The target was a WXG100 family type VII secretion target from Eubacteriales.

Target sequence: MAQIIASTKEISNKRESLIVLSNSLKNKISLLETLGNSLNSMWEGAAKEKYVKQLKTDISKMRNLLKTILEFILILEKIIAIYNKAEKKNEATAVS

Starting nanobody sequence: EVQLVESGGGLVQPGGSLTLSCAASGFTFSDAAMAWYRQAPGKKRELVAGILSSGNAFYMDSVKGRFTISRDNAKNSVYLQMNSLRAEDTAVYYCAAYGVKQDSDDNPLVYWGQGTLVTVSS

Computed backbone of the complex, before any changes:
Amino acid sequence: MAQIIASTKEISNKRESLIVLSNSLKNKISLLETLGNSLNSMWEGAAKEKYVKQLKTDISKMRNLLKTILEFILILEKIIAIYNKAEKKNEATAVS
Amino acid sequence: EVQLVESGGGLVQPGGSLTLSCAASGFTFSDAAMAWYRQAPGKKRELVAGILSSGNAFYMDSVKGRFTISRDNAKNSVYLQMNSLRAEDTAVYYCAAYGVKQDSDDNPLVYWGQGTLVTVSS
């Protein structure tokens, strides 16, 4: 049953890929915050305020996505730990 | 600066209870997922329990039914209630925070506390 679903190595590789993507998203958020601070310091007026407001909204959406991905990474750590325990049990019973 | 400070560890007899606390600062606690890990001597650090920002909790099978994770967003704290303790629960327990943002070039995705020792021995 467990061998049909996915290997622990495959799940661990997906977790590592999500960590890489999470770091990339974190870096993009930091870049956009820096850009927003620069724009806020350069201009005054309604046109600038609309740009800054939209940028803050987009950054907020990106932070929510990052939070969701990190929560999913934590759940994957649970799944990997379950599979690792099952693998160690199978190794013990296979001894001859 | 992000800080996670565990407390409540100590020496307890088998069958006993302890409550661990983790006080958090330097980030928006209500947005973070929190977890407890433990590391017994000579073993790898292992996940014990987690609690999502929503308050939804999960447990590893080795502690399910005996341990309860909870959070208090007003106190920026996460707790681990440990009941029916066994010798195999002896370990250093670590608090971890996921999804914390900090203004620095070196902003890791997961932050760790310093740990608190739990010893279960007669």

All structures and binding outcomes described here were computed by a model, and none was measured experimentally.

The first mutant carried G99I in the nanobody's CDR3 (numbered sequentially along the chain), where glycine had only grazed target L70. The replacement was predicted to improve binding, and this mutant became the working design. I99 itself remained at the margin of L70. Elsewhere, binder Y37 and V100 gained contact with target E77 and L66, while binder S53 and K101 lost theirs with target K67 and R63. The benefit may have been indirect, since a branched residue restricts a loop that glycine leaves flexible.

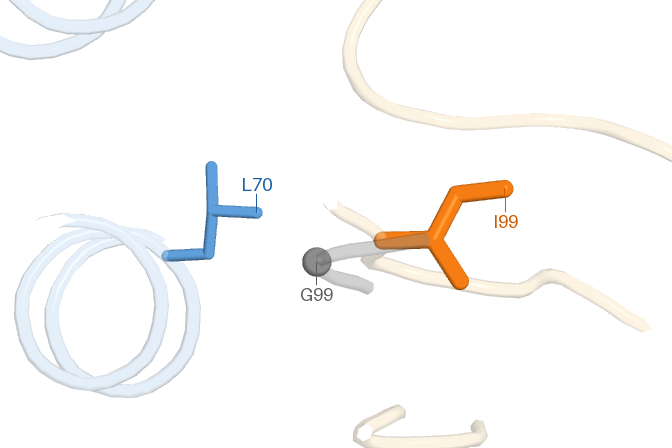
G99I near target L70, with the old side chain in gray, the new one in orange and the target in blue. The close-ups each come from a single predicted structure, whose polar contacts are dashed; the description keeps to bonds found in a majority of the models.

Q102I/L109I changed two CDR3 residues. Q102 had lightly brushed target I29, S30, E33 and R63, and L109 had rested against target S22, N23, K26 and L70. The calculation favored the pair, and both replacements were kept. I102 settled against target K26, I29, S30 and R63, while I109 met target I19, L70 and I73. Binder M60 and Y98 also reached target A81 and I73, and the backbone of binder S104 bonded to target K26. Better nonpolar packing was a plausible cause, although neither replacement could be credited alone.

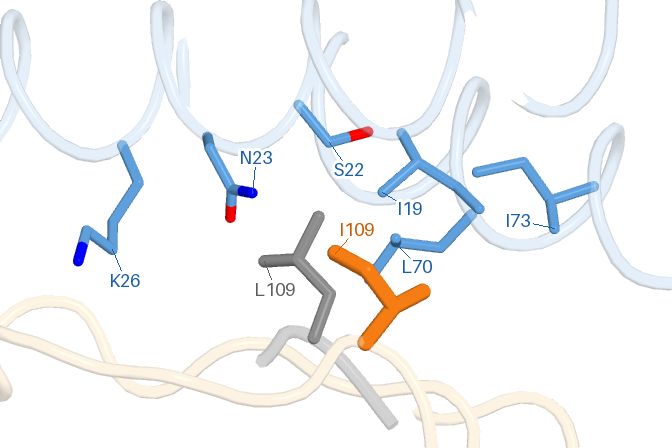
L109I among target I19, S22, N23, K26, L70 and I73.

A35R/F58W enlarged a CDR1 alanine that lay against target L74 and a CDR2 phenylalanine that covered target L74 and K78. By the model, this mutant was far less likely to bind, and it was dropped. It could not be placed reliably on the target, so its contacts were unknown. A long, charged arginine probably fitted poorly beside L74, though the tryptophan may also have contributed.

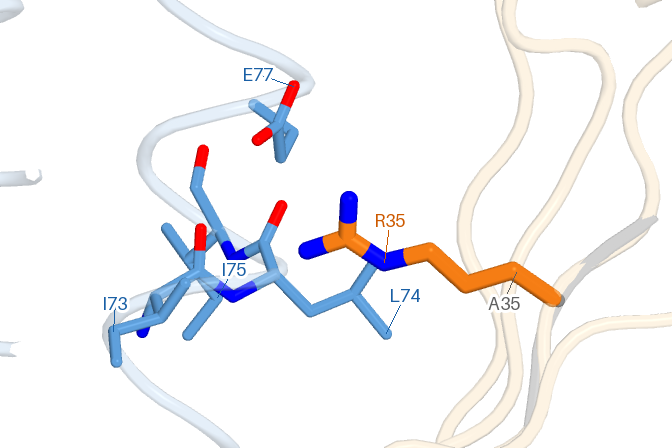
A35R laid onto the working design's pose, with target I73, L74, I75 and E77.

In I99Y/P108R, both CDR3 sites were peripheral: I99 skimmed target L70, and P108 had no consistent partner. The mutant came out ahead in the prediction and became the working design. Y99 still only skimmed L70, and R108 made no lasting contact. Nearby, binder D103 gained a hydrogen bond to target S30, while approaching the like charge of target E33. The replaced residues' own contacts did not explain the gain, which may have reflected a change in loop shape.

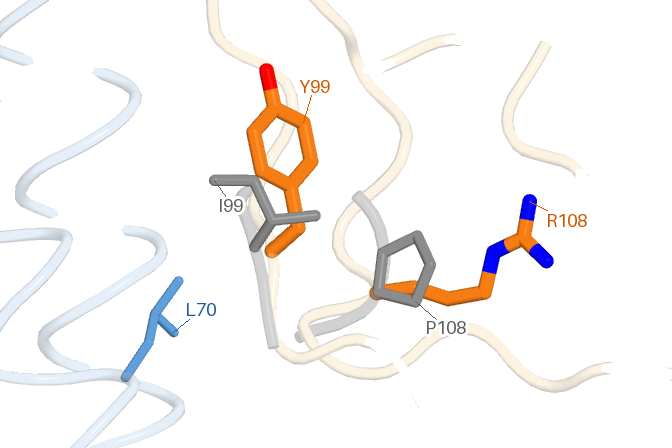
I99Y/P108R, shown with target L70.

A33Y/I102E altered CDR1 residue A33, at the fringe of target E71 and L74, and CDR3 residue I102, seated against target K26, I29, S30 and R63. The combination was predicted to impair binding severely and was not kept. E102 traded that broad packing for a salt bridge with R63. Y33 contacted target L70, E71 and L74 and bonded to the backbone of target K67. Binder D31 also paired with K67, but binder S53 lost its hydrogen bonds to K67 and E71. The added contacts apparently could not offset the losses at positions 53 and 102.

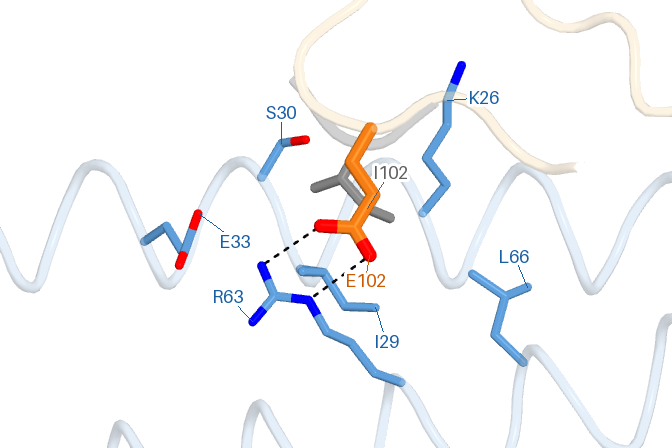
I102E with target K26, I29, S30, E33, R63 and L66.

The CDR3 mutant D106S/I109F replaced an aspartate whose backbone bonded to target K26 and the isoleucine touching target I19, L70 and I73. Predicted binding was essentially unchanged, and the working design was retained. Both new residues preserved those contacts. Binder Y37 and Y98 gained hydrogen bonds to target E77, while bonds to target N23, S30 and K67 disappeared elsewhere. The nonpolar patch seemed to accept a ring, and the backbone bond did not require aspartate.

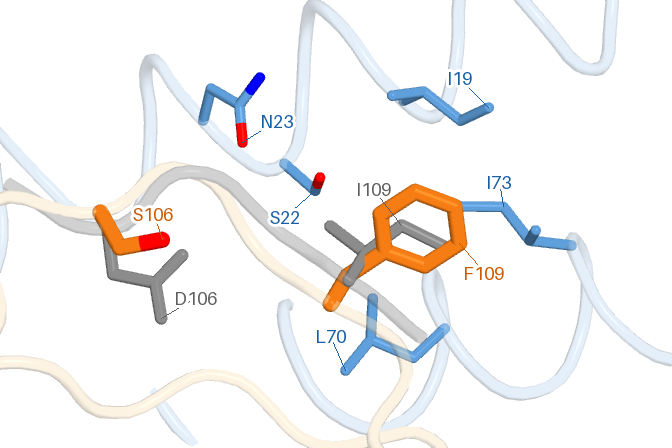
D106S/I109F with target I19, S22, N23, L70 and I73.

A33K/Y98N combined replacements at A33, loosely adjacent to target E71 and L74, and at CDR3 residue Y98, whose ring lay on target I73 and L74. The calculation strongly disfavored this mutant, and it was set aside. No dependable binding geometry emerged. Asparagine may have covered the nonpolar surface poorly, or lysine may have crowded position 33, but the effects could not be separated.

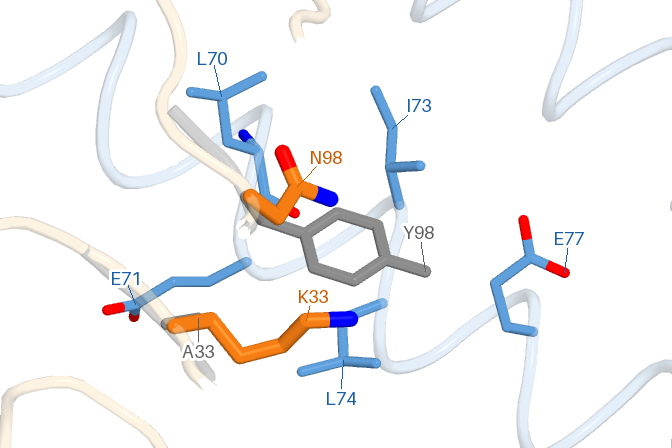
A33K/Y98N laid onto the working design's pose, with target L70, E71, I73, L74 and E77.

S104Y/N107S changed two polar CDR3 residues. S104 had bonded through its backbone to target K26, and N107 had bonded to K26 while holding target N23 through packing and a backbone hydrogen bond. The mutant fell far behind in the prediction and was discarded. Neither new residue kept a stable contact, and binder D103 lost its bond to target S30. This stretch of the loop had probably loosened from the target helix.

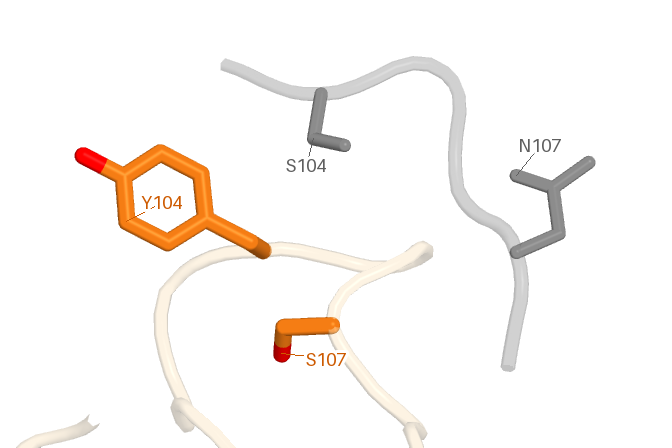
S104Y/N107S, with the working design laid onto the mutant's pose.

S53Q/S104Y paired the same replacement of S104, a partner of target K26, with one in CDR2, where S53 hydrogen-bonded to target K67 and E71. It came out about level in the prediction and was not adopted. Q53 bonded to the backbone of K67 and leaned on E71, while Y104 only brushed K26. Gains elsewhere, including a salt bridge from binder D31 to K67, accompanied lost packing at target L70 and K78. Tyrosine could thus be tolerated at position 104, which suggested, without proving, that N107S had driven the preceding loss.

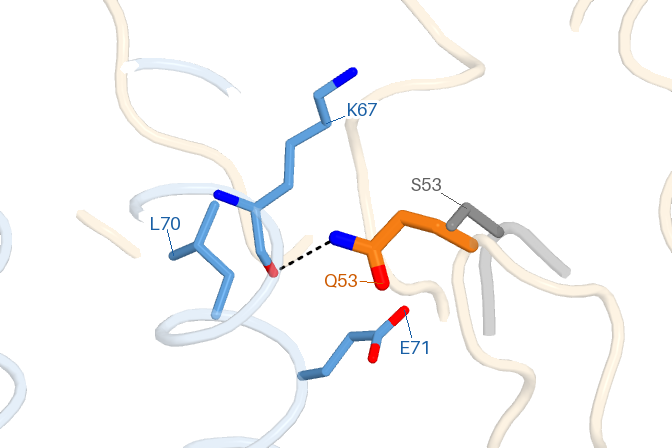
S53Q beside target K67, L70 and E71.

D105E/D106E lengthened two CDR3 aspartates, the first in slight contact with target K26 and the second bonded to it through the backbone. The calculation showed no clear preference, so the working design stood. The glutamates related to K26 just as before, although binder S53 and D103 lost bonds to target K67 and S30. With charge and backbone bonding conserved, side-chain length appeared to matter little here.

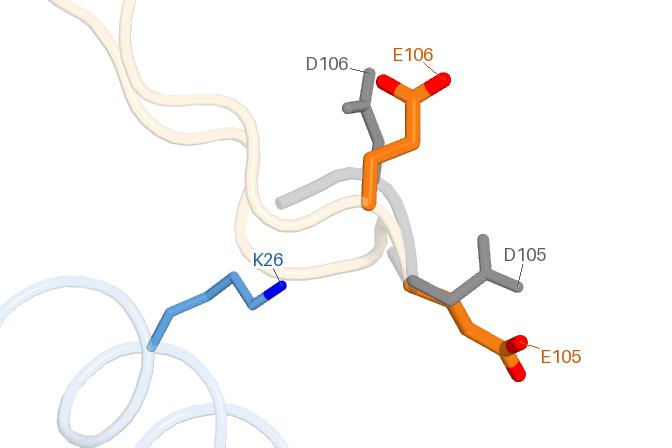
D105E/D106E beside target K26.

D103L/D106R removed two negative charges from CDR3. D103 had bonded to target S30 close to target E33, and D106 had made its backbone bond to target K26. The pair was predicted to destabilize the complex and was rejected. R106 kept the backbone bond, but L103 only grazed S30 and E33. Binder I102 gained target L66, while binder S53 and M60 lost contacts with target K67 and K78. The S30 bond had been lost in earlier mutants without penalty, so a poorly buried leucine or a positive charge near K26 may have contributed.

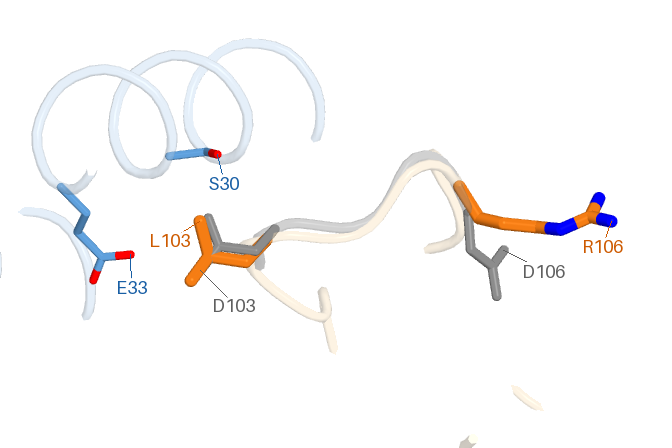
D103L/D106R with target S30 and E33.

In CDR2, L52F/F58L exchanged the leucine resting on target E71 and the phenylalanine covering target L74 and K78. The model rated this mutant much less likely to bind, and it was not carried forward. The nanobody took a different pose, with F52 against target T68, E71 and F72, and L58 against F72. The original arrangement seemed to depend on side-chain shape at one or both positions, since hydrophobicity alone did not preserve it.

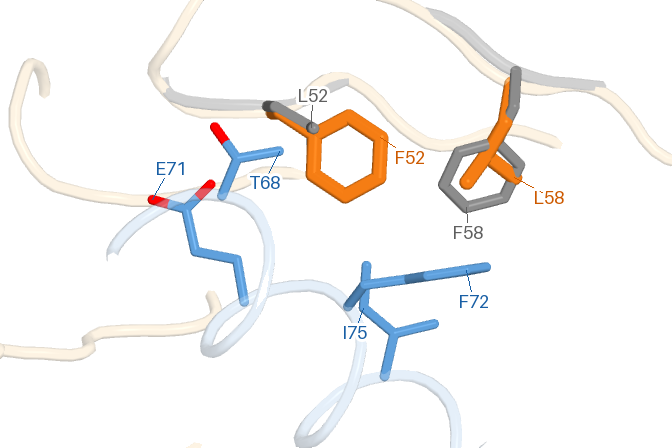
L52F/F58L with target T68, E71, F72 and I75, the working design being laid onto the mutant's pose.

D31Y/F58Y placed tyrosines at CDR1 residue D31, which had scarcely reached target K67, and at F58, over target L74 and K78. The mutant was disfavored by the calculation, leaving the working design in place. Y31 remained marginal, while Y58 kept its packing and added a hydrogen bond to the backbone of L74. Binder S53 lost its bond to K67, as it had in neutral mutants too. The contacts gave no clear explanation, though removing a negative charge near K67 may have been costly.

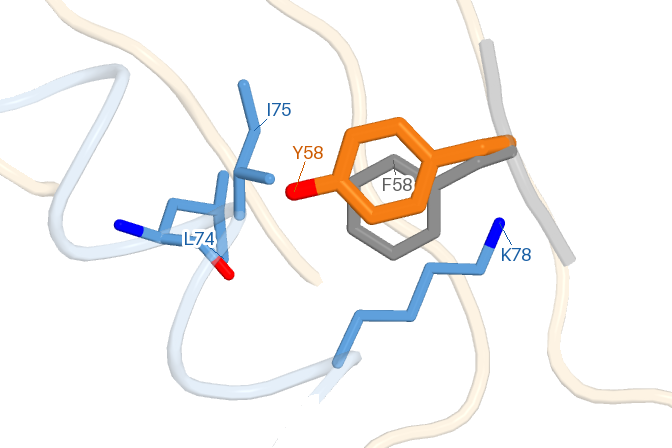
F58Y with target L74, I75 and K78.

D31S/A35R changed two CDR1 residues, D31 at the edge of target K67 and A35 against target L74. It was predicted to destabilize the complex greatly and was dropped. The model again found no trustworthy placement. Both mutants containing A35R had behaved this way with different partners, which pointed to a lack of room for arginine beside L74.

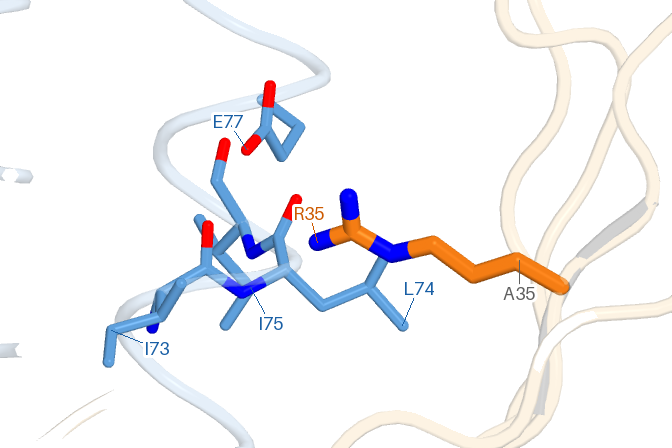
A35R superimposed on the working design's pose, beside target I73, L74, I75 and E77.

N107Q/I109V lengthened the CDR3 amide that engaged target N23 and K26 and shortened the residue touching target I19, L70 and I73. By the model, the mutant was about as likely to bind as the working design, which was kept. Q107 retained the packing and backbone bond at N23 but not the bond to K26, and V109 no longer reached I73. Set against the serine mutant, this suggested that contact with N23 was the more important role of position 107.

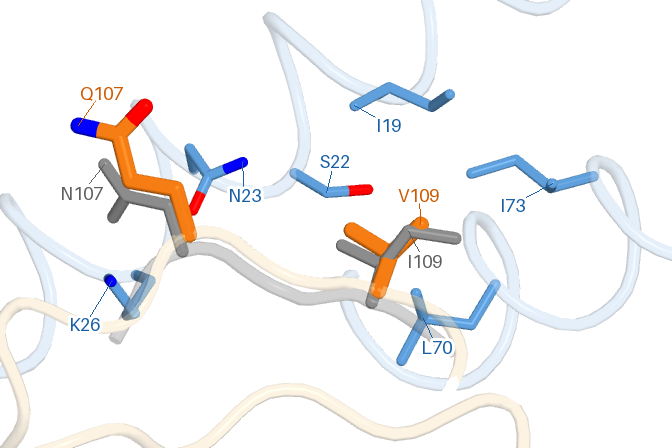
N107Q/I109V with target I19, S22, N23, K26, L70 and I73.

Y98K/I109V replaced the ring lying on target I73 and L74, together with the isoleucine contacting target I19, L70 and I73. The predicted stability of the complex hardly moved, and neither replacement was adopted. Both new residues lost I73 but kept the other packing partners. K98 formed a salt bridge with target E77, despite lying near the positive target R15, and binder Y37 also bonded to E77. These polar gains may have balanced the reduced packing.

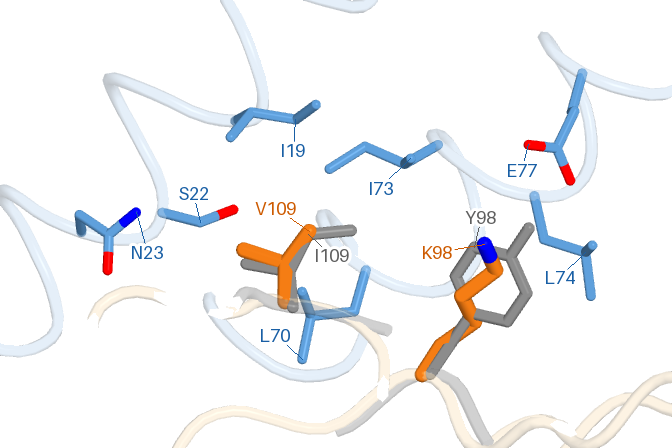
Y98K/I109V with target I19, S22, N23, L70, I73, L74 and E77.

M34L was a single CDR1 replacement of a methionine in only glancing contact with target L74. It had no appreciable effect on predicted binding, and the methionine was retained. Leucine was equally peripheral, consistent with this side chain contributing little to the interface.

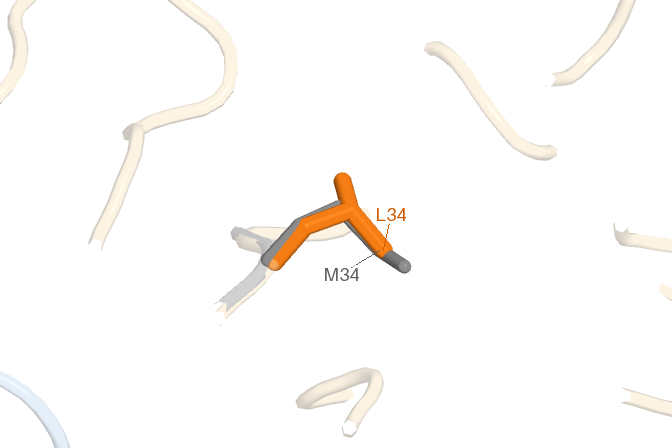
Close-up of the M34L replacement in the nanobody.

S53D/Y98L altered the CDR2 serine bonded to target K67 and E71 and the CDR3 tyrosine covering target I73 and L74. The mutant came out behind in the prediction and was not kept. D53 formed a salt bridge with K67 and retained the backbone bond to E71, but brought a negative charge close to that glutamate. L98 touched target L70 and L74 and no longer reached I73. Binder D31 and Y37 gained contacts with target K67 and E77, respectively. Repulsion from E71 was a plausible cause, possibly compounded by the altered packing at position 98.

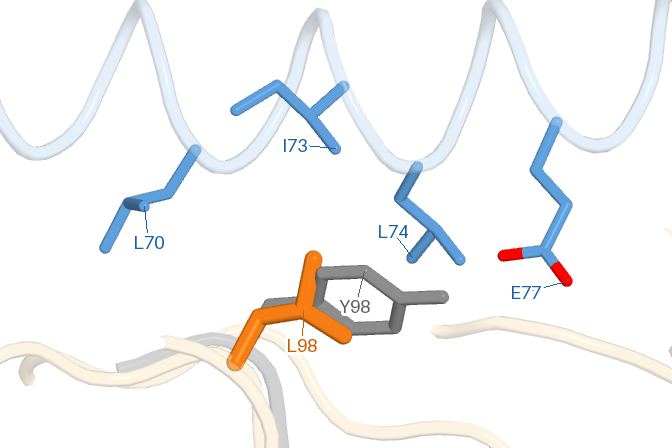
Y98L with target L70, I73, L74 and E77.

The best design overall was G99Y/Q102I/P108R/L109I relative to the start. It was far more likely to bind than the starting nanobody, by the model, and its interface was predicted with confidence.

Final sequence: EVQLVESGGGLVQPGGSLTLSCAASGFTFSDAAMAWYRQAPGKKRELVAGILSSGNAFYMDSVKGRFTISRDNAKNSVYLQMNSLRAEDTAVYYCAAYYVKIDSDDNRIVYWGQGTLVTVSS

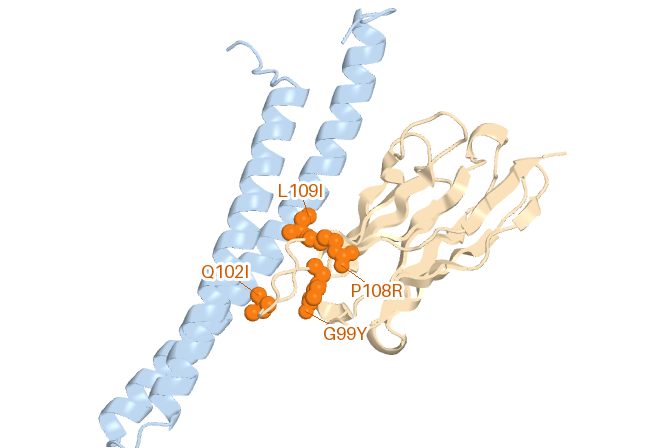
The whole final complex, with the target in pale blue, the binder in pale orange and side chains that differ from the start as orange spheres.

Taken together, the predictions favored a binder that covered the target's nonpolar helical surface with side chains of matching size. Around target L74 and K78, this meant a small A35 and an aromatic F58, supported by framework L47 and M60, with binder L52 resting on target E71. Binder Y98 covered target I73 and L74, although a lysine paired with target E77 was tolerated there. Hydrophobic binder residues V100, I102 and I109 extended the interface across target L66, I29, I19 and L70, and position 109 also accepted valine or phenylalanine. Binder Y99 and R108 were favored as a pair despite making little direct contact.

At the polar edges, the predictions favored a neutral hydrogen-bonding residue at binder position 53, facing target K67 and E71, an amide at position 107 against target N23, and a CDR3 backbone positioned to bond with target K26. They most consistently disfavored arginine at binder position 35. Other changes to avoid, each seen only alongside a second replacement, were large residues at 33, acidic residues at 53 or 102, asparagine or leucine at 98, serine at 107, and the pairs L52F/F58L, D31Y/F58Y and D103L/D106R.